Target, a stalk domain-containing protein from Niameybacter sp.: DFVKVGTKNTEDLPNAAAAKEIVLTVGSKEYTVNKEAKTADAAAYIDANNRTMVPVKFIAEEFGKLDFGTVNGVGTVTVFKDGAVLQFQNGSNIMNKNGIAIPMDTAVVIKDGRTYVPFKYVADGLGIGFSFDPATKSITFTNQVK

Starting binder, a 70-residue minibinder: SYSAAERRQIRIERIQQQIQQTLQQIQAIAEEPDDEDGGRNSARGRRERRRLYRNHLNYLRRQLRAVLAQ

This is the structural model for those sequences.
């Protein structure tokens, strides 16, 4: 919405470009963007390693830009934000950030046609804030980190 | 262990490798077949995708210039 409309993009004046909050709940396709209710086609889940796995699209499209392609025959998701580039390849436990391999404690998974990543690595890689509420199993992402 | 000059050279080589990879992605997208319905691989869609990589290429070139100026 805020980053790809025919109106102005993410600049210093529009509220959506300057401040963005996403709240999602494990196991639910319902989420919010700046408290506005939305429905997704995929839900976050907790994997066998007890890691919370999030469709990379949730984070990438709201805070940056993404491309799905292939590198060396392997399906690759590329995420762009503020000069940072993250790359994730199916089945790999490596997050490439700006050409530097960063090992993750779980692997990228394709599930039901969606690329899932451990959310903490993606949030850290993009410089966005996050918090987890264990009572509700909700994850909050924000570009207002202070 | 690597000296400061060796660490700088390694960083230069990493940036140069990233530039080549980014250029390769731009070329690969340009060669993808057209999509009739105006989707992601339409001419407009491919142009928008390439722009992401061109923006990153510009960032990498700035980083390279900064390292070379040290």
């Amino acid at each position: 919405d805020f980053v790809k409309v025919g109106t102005k993009n993410t600049e210093d004046l529009p509220n959506a470009a300057a401040a963005k909050e996403i709240v999602l709940t494990v196991g639910s396709k319902e989420y919010t963007v700046n408290k506005e209710a939305k429905t997704a086609d995929a839900a976050a889940y907790i994997d066998a390693n007890n890691r919370t796995m999030v469709p990379v699209k949730f984070i990438a499209e709201e805070f940056g830009k993404l491309d799905f392609g292939t590198v060396n025959g392997v399906g690759t998701v590329t995420v762009f934000k503020d000069g940072a580039v993250l790359q994730f390849q199916n089945g790999s436990n490596i997050m490439n950030k700006n050409g530097i391999a960063i090992p993750m404690d779980t692997a990228v998974v394709i599930k039901d046609g969606r690329t899932y990543v451990p959310f903490k690595y993606v949030a850290d890689g993009l410089g966005i804030g996050f918090s987890f509420d264990p009572a509700t199993k909700s994850i909050t992402f924000t570009n207002q980190v202070k | 262990s690597y000296s400061a000059a060796e660490r700088r050279q390694i960083r230069i080589e990493r940036i140069q490798q990233q530039i080549q990879q980014t250029l390769q992605q731009i070329q690969a997208i340009a060669e993808e077949p057209d999509d009739e319905d105006g989707g992601r691989n339409s001419a407009r869609g491919r142009r928008e995708r390439r722009r992401l990589y061109r923006n990153h290429l510009n960032y990498l070139r700035r980083q390279l210039r900064a390292v070379l100026a040290q």

The site lies mainly on the target's strands, where charged K65 and D67, nonpolar V71, F80 and V85, and polar T78, Q87 and N96 adjoin a loop bearing N98 and G99. The starting binder grips mostly through its second helix, with R49 and Y53 at target D67 and L52 and H56 against target F80. Its loop residue R40 also pairs with D67, and Q18 on its first helix reaches target N98.

All structures and outcomes here are computed, and none has been measured. Each step modifies the incumbent, the best design so far, and is compared with it.

## Step 1: Q25Y and R40S

Q25Y with R40S is predicted to bind far worse, and the model cannot place the variant reliably. Binder Q25 only grazes target T70 and V71, whereas R40 forms a salt bridge with D67 and a hydrogen bond to the F68 backbone. Losing that anchor is a plausible cause, though the bulky tyrosine may contribute. Neither edit is kept.

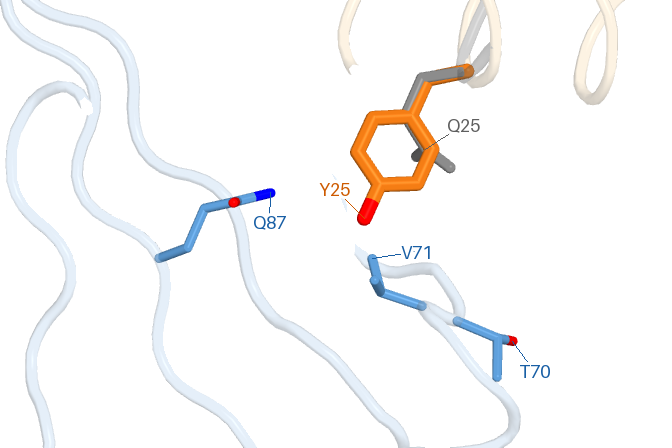
Q25Y laid onto the earlier pose near target T70, V71 and Q87, with the old side chain gray, the new one orange and target residues blue. These views use one predicted model apiece and draw its polar contacts as dashes; the text goes by what most predictions agree on, which may be fewer bonds.

## Step 2: Q18S and N41A

With Q18S and N41A, predicted affinity is much higher. On the first helix, Q18 lies against target N98 and G99, while the shorter serine hydrogen-bonds to N96. Loop position 41 has no lasting contact in either form. The binder shifts: Q21 and Q25 settle against target V71 and Q25 bonds to T78, while H56 leaves F80 and Y59 leaves G83. Closer engagement of the first helix may explain the gain. The pair becomes the incumbent.

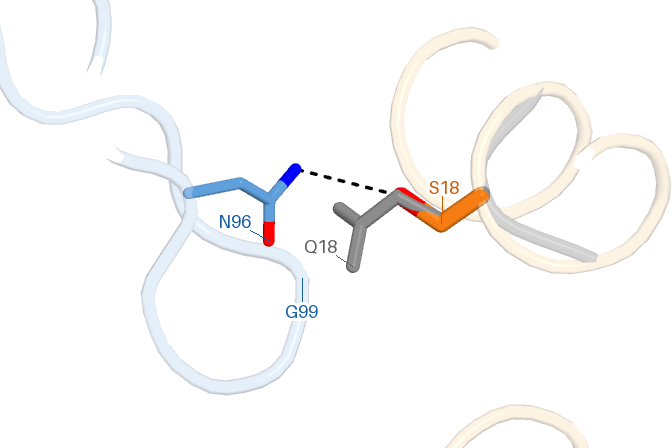
Q18S near target N96 and G99, with the old binder laid onto the new pose.

## Step 3: L52F

L52F makes the binder far less likely to bind, by the model, and leaves no dependable pose. Leucine on the second helix rests against target K65 and F80. Phenylalanine is also hydrophobic, but its rigid ring is probably too bulky there. The incumbent stands.

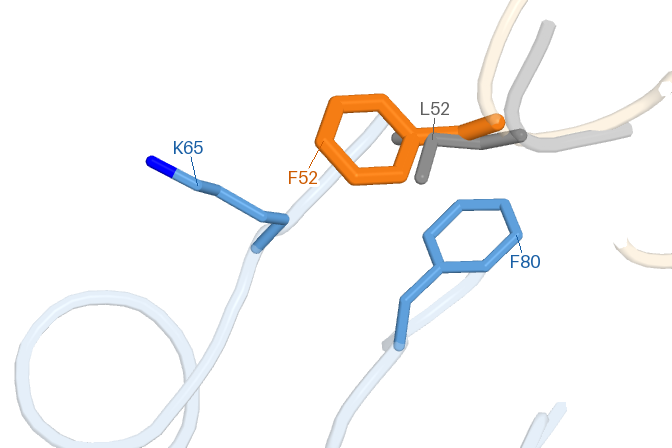
L52F beside target K65 and F80.

## Step 4: Q25R

Q25R is predicted to strengthen binding. Glutamine hydrogen-bonds to target T78 and Q87. Arginine instead forms a salt bridge with D67 and lies along G69, keeping the contact with V71. Binder R40 gives up its bonds to D67 and F68, so charge pairing passes from the loop to the first helix, plausibly a steadier support. Binder Q24 also reaches the target's N72 backbone and E48 meets K65, although E32 comes near the like-charged D67. The edit is carried forward.

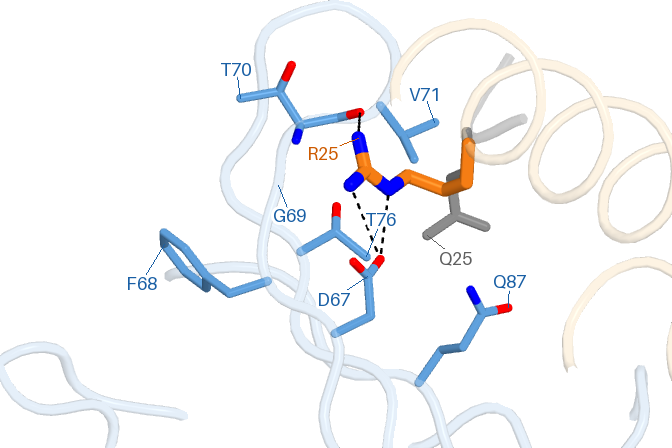
Q25R with target D67, G69, V71 and neighbouring residues.

## Step 5: A28Y and G45F

The predicted effect of A28Y with G45F is strongly negative. Neither original residue touches the target consistently. The new tyrosine meets target T70 and the phenylalanine meets V5, but the binder moves and its E48 leaves K65. The rings may gain their contacts at the expense of the overall fit. Both are discarded.

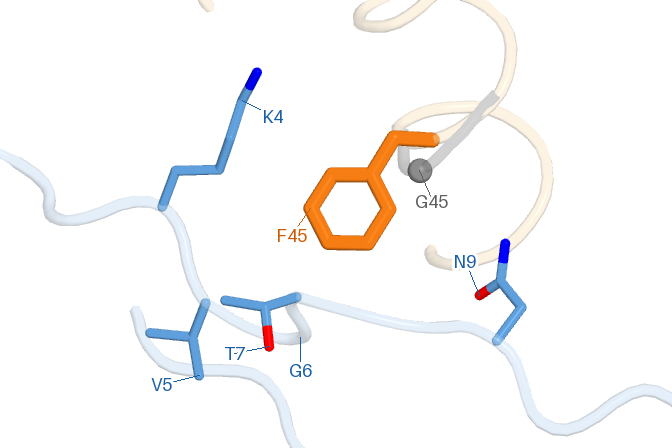
G45F near target K4, V5 and G6, with the old binder laid onto the new pose.

## Step 6: Q21L and L52D

Q21L with L52D is predicted to bind worse. L21 retains target V71 and adds Q89, while D52 forms a salt bridge with K65 and still touches F80. Binder Q24, however, loses its hydrogen bonds to target N72. That loss, or the cost of holding a charge beside an aromatic ring, may outweigh the new ion pair. The incumbent is unchanged.

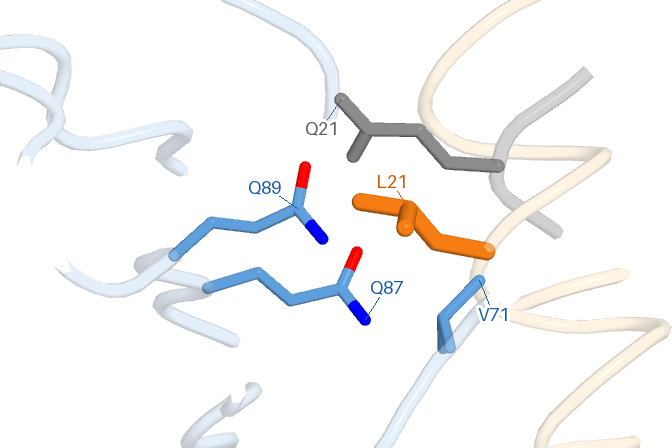
Q21L with target V71, Q87 and Q89.

## Step 7: Q21W, R40F, Y53Q and H56M

Predicted affinity is lower with Q21W, R40F, Y53Q and H56M. W21 adds target Q89, F40 extends from L66 across D67 and F68, and M56 keeps histidine's contacts with V85 and N98. Q53 preserves tyrosine's hydrogen bonds to D67 and T78 but no longer packs against D67. As in step 6, binder Q24 loses its bonds to N72. No single edit can be blamed, and none is kept.

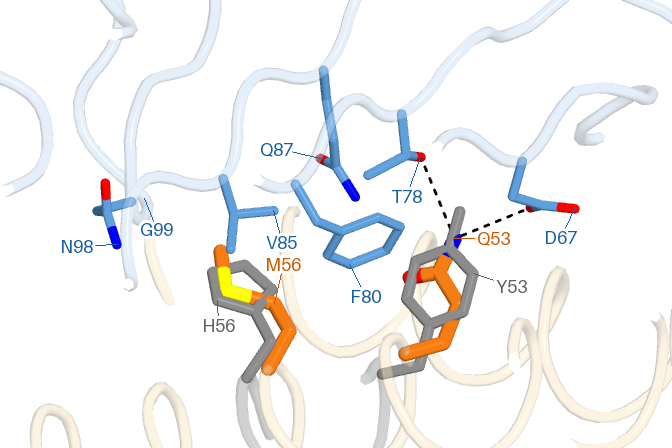
Y53Q and H56M with target D67, T78, F80, V85 and N98.

## Step 8: R49A and L52V

R49A with L52V is predicted to weaken binding sharply, and no reliable pose emerges. Alanine cannot replace arginine's salt bridge to target D67, and valine has less reach than leucine toward K65 and F80. Either could undermine the second helix's hold, and the incumbent stays.

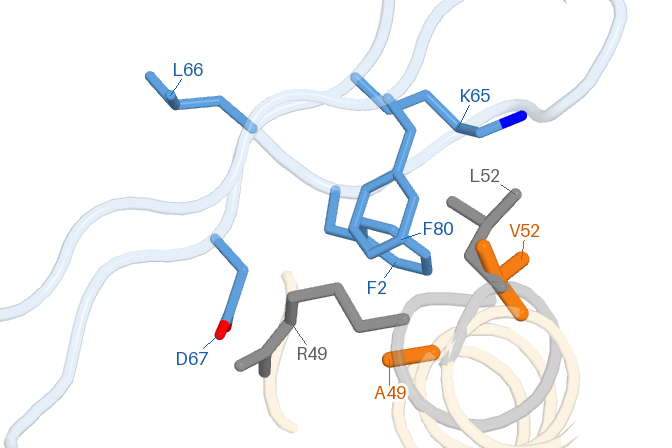
R49A and L52V near target K65, D67 and F80.

## Step 9: S18L

S18L leaves predicted affinity about the same. Serine's hydrogen bond to target N96 gives way to leucine packing against N96 and G99, and binder Y59 gains a bond to the N98 backbone. The exchange appears roughly even, and the edit is not adopted here.

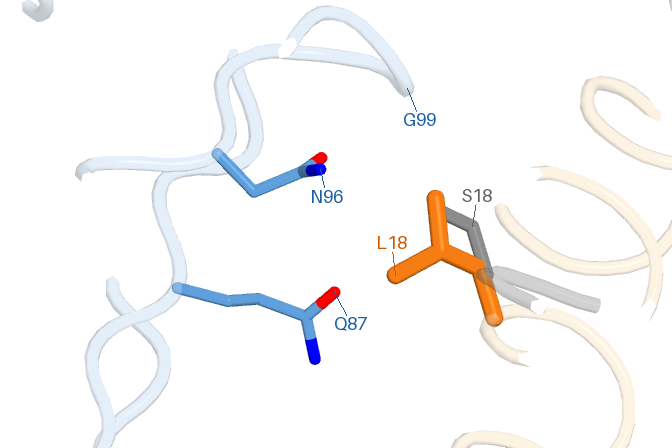
S18L with target Q87, N96 and G99.

## Step 10: I15H and Y53L

By the model, I15H with Y53L is much less likely to bind, and its placement is uncertain. Binder I15 has no persistent target contact, but Y53 hydrogen-bonds to D67 and T78 and lies against F80. Leucine cannot make those bonds, which makes it the likelier cause. Both edits are dropped.

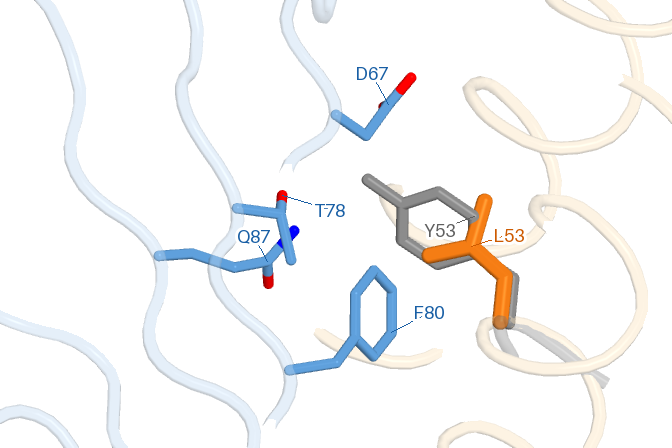
Y53L laid onto the earlier pose near target D67, T78 and F80.

## Step 11: A4P, S18L, T22S and L52M

Together, A4P, S18L, T22S and L52M are predicted to bind better. Position 4 stays off the interface. L18 covers target Q87, N96 and G99, and S22 makes a hydrogen bond to Q87 that threonine lacks. M52 keeps F80 but leaves K65. Binder H56 now also bonds to Q87, and Y59 to the N98 backbone, while Q24 releases N72. Since S18L alone is neutral, the gain may come from the combined contacts around Q87. All these edits enter the incumbent.

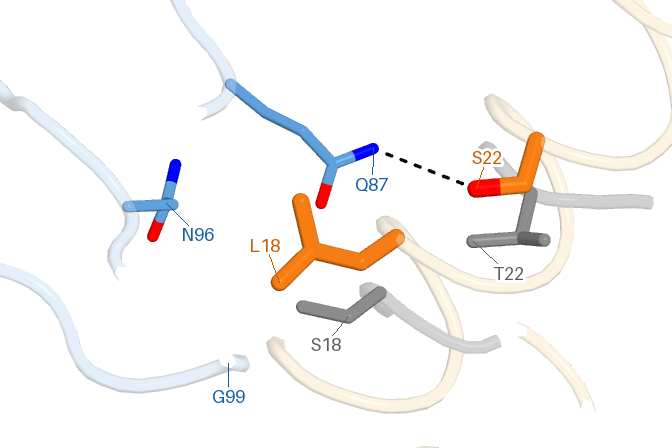
S18L and T22S with target Q87, N96 and G99.

## Step 12: D37S and M52L

D37S with M52L has little predicted effect. Loop position 37 makes no sustained contact either way, while leucine regains target K65 and keeps F80. Leucine and methionine therefore look interchangeable here. The incumbent remains.

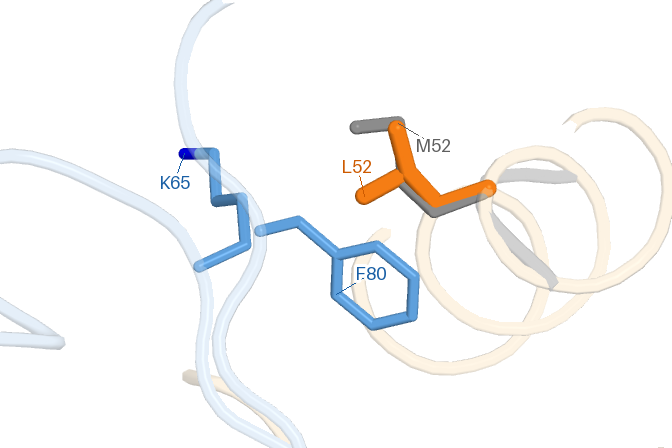
M52L beside target K65 and F80.

## Step 13: R14I

R14I is predicted to bind about equally well. Arginine rests against target A101, whereas isoleucine only brushes N96, G99 and A101. This peripheral contact seems to contribute little, and R14 is retained.

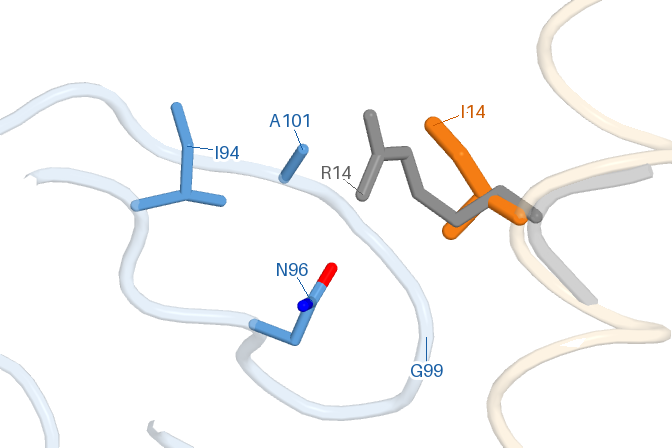
R14I near target I94, N96, G99 and A101.

## Step 14: R11Y, R25E, R49L and Y53F

The combination of R11Y, R25E, R49L and Y53F has far lower predicted affinity and no trustworthy pose. It removes the arginines that pair with target D67, puts a negative charge near that aspartate, and deletes the hydroxyl that bonds to D67 and T78. Binder R11, which bonds to the G99 backbone, is also replaced. Disruption around D67 is the likely cause, though the edits cannot be separated. None is kept.

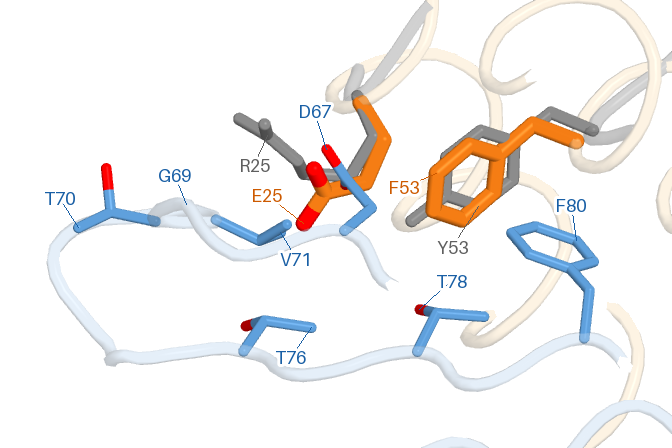
R25E and Y53F laid onto the earlier pose near target D67, V71, T78 and F80.

## Step 15: L18Q and A28Q

L18Q with A28Q is predicted to weaken binding. Q18 hydrogen-bonds to target N96 and the G99 backbone, and Q28 adds a bond to the T70 backbone that alanine lacks. However, position 18 no longer covers Q87, and binder S22 and H56 lose their bonds to it. The new bonds apparently do not compensate, and the incumbent holds.

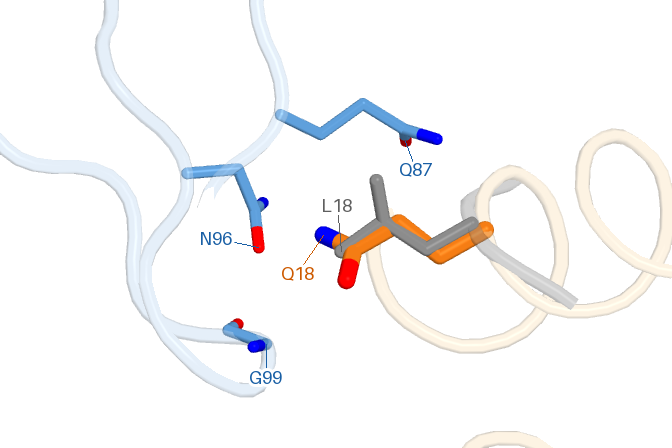
L18Q with target Q87, N96 and G99.

## Step 16: R25Q and E48Q

With R25Q and E48Q, the predicted effect is strongly negative, and the model finds no convincing pose. Neutral glutamines cannot sustain the salt bridges from binder R25 to target D67 and from E48 to K65. Step 4 supports a role for R25, but E48 is never changed alone. Both edits are discarded.

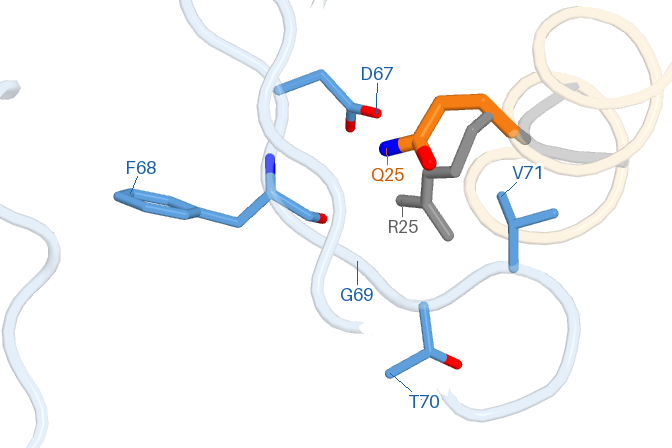
R25Q laid onto the earlier pose near target D67, F68, G69 and V71.

## The final design

The best design comes from step 11 and carries A4P, Q18L, T22S, Q25R, N41A and L52M relative to the start. It is predicted to bind far better than the starting binder, and the model is confident in its interface.

Final binder: SYSPAERRQIRIERIQQLIQQSLQRIQAIAEEPDDEDGGRASARGRRERRRMYRNHLNYLRRQLRAVLAQ

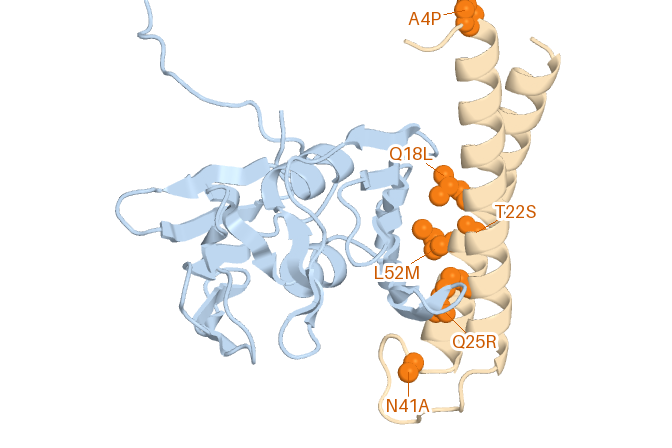
The final complex, with the target pale blue, the binder pale orange and side chains that differ from the start as orange spheres.

## What the target wants

The predictions favor a binder that surrounds target D67 with arginines at 25 and 49 and a tyrosine at 53, whose hydrogen bonds and ring also engage T78 and F80. They favor leucine or methionine at 52 against F80 and, less certainly, glutamate at 48 opposite K65. Toward the other end of the site, leucine at 18, serine at 22 and histidine at 56 are favored as a group around target Q87, with binder Q21 and Q24 against V71 and Y59 at N98.

The predictions disfavor phenylalanine at 52 and combinations that strip charge or hydrogen bonding from around D67. On evidence from combined edits only, they also disfavor aromatic rings at 28 and 45, leucine or tryptophan at 21, and aspartate or valine at 52. Added contacts are not enough in themselves, since several variants gain them while losing existing ones and are predicted to bind worse.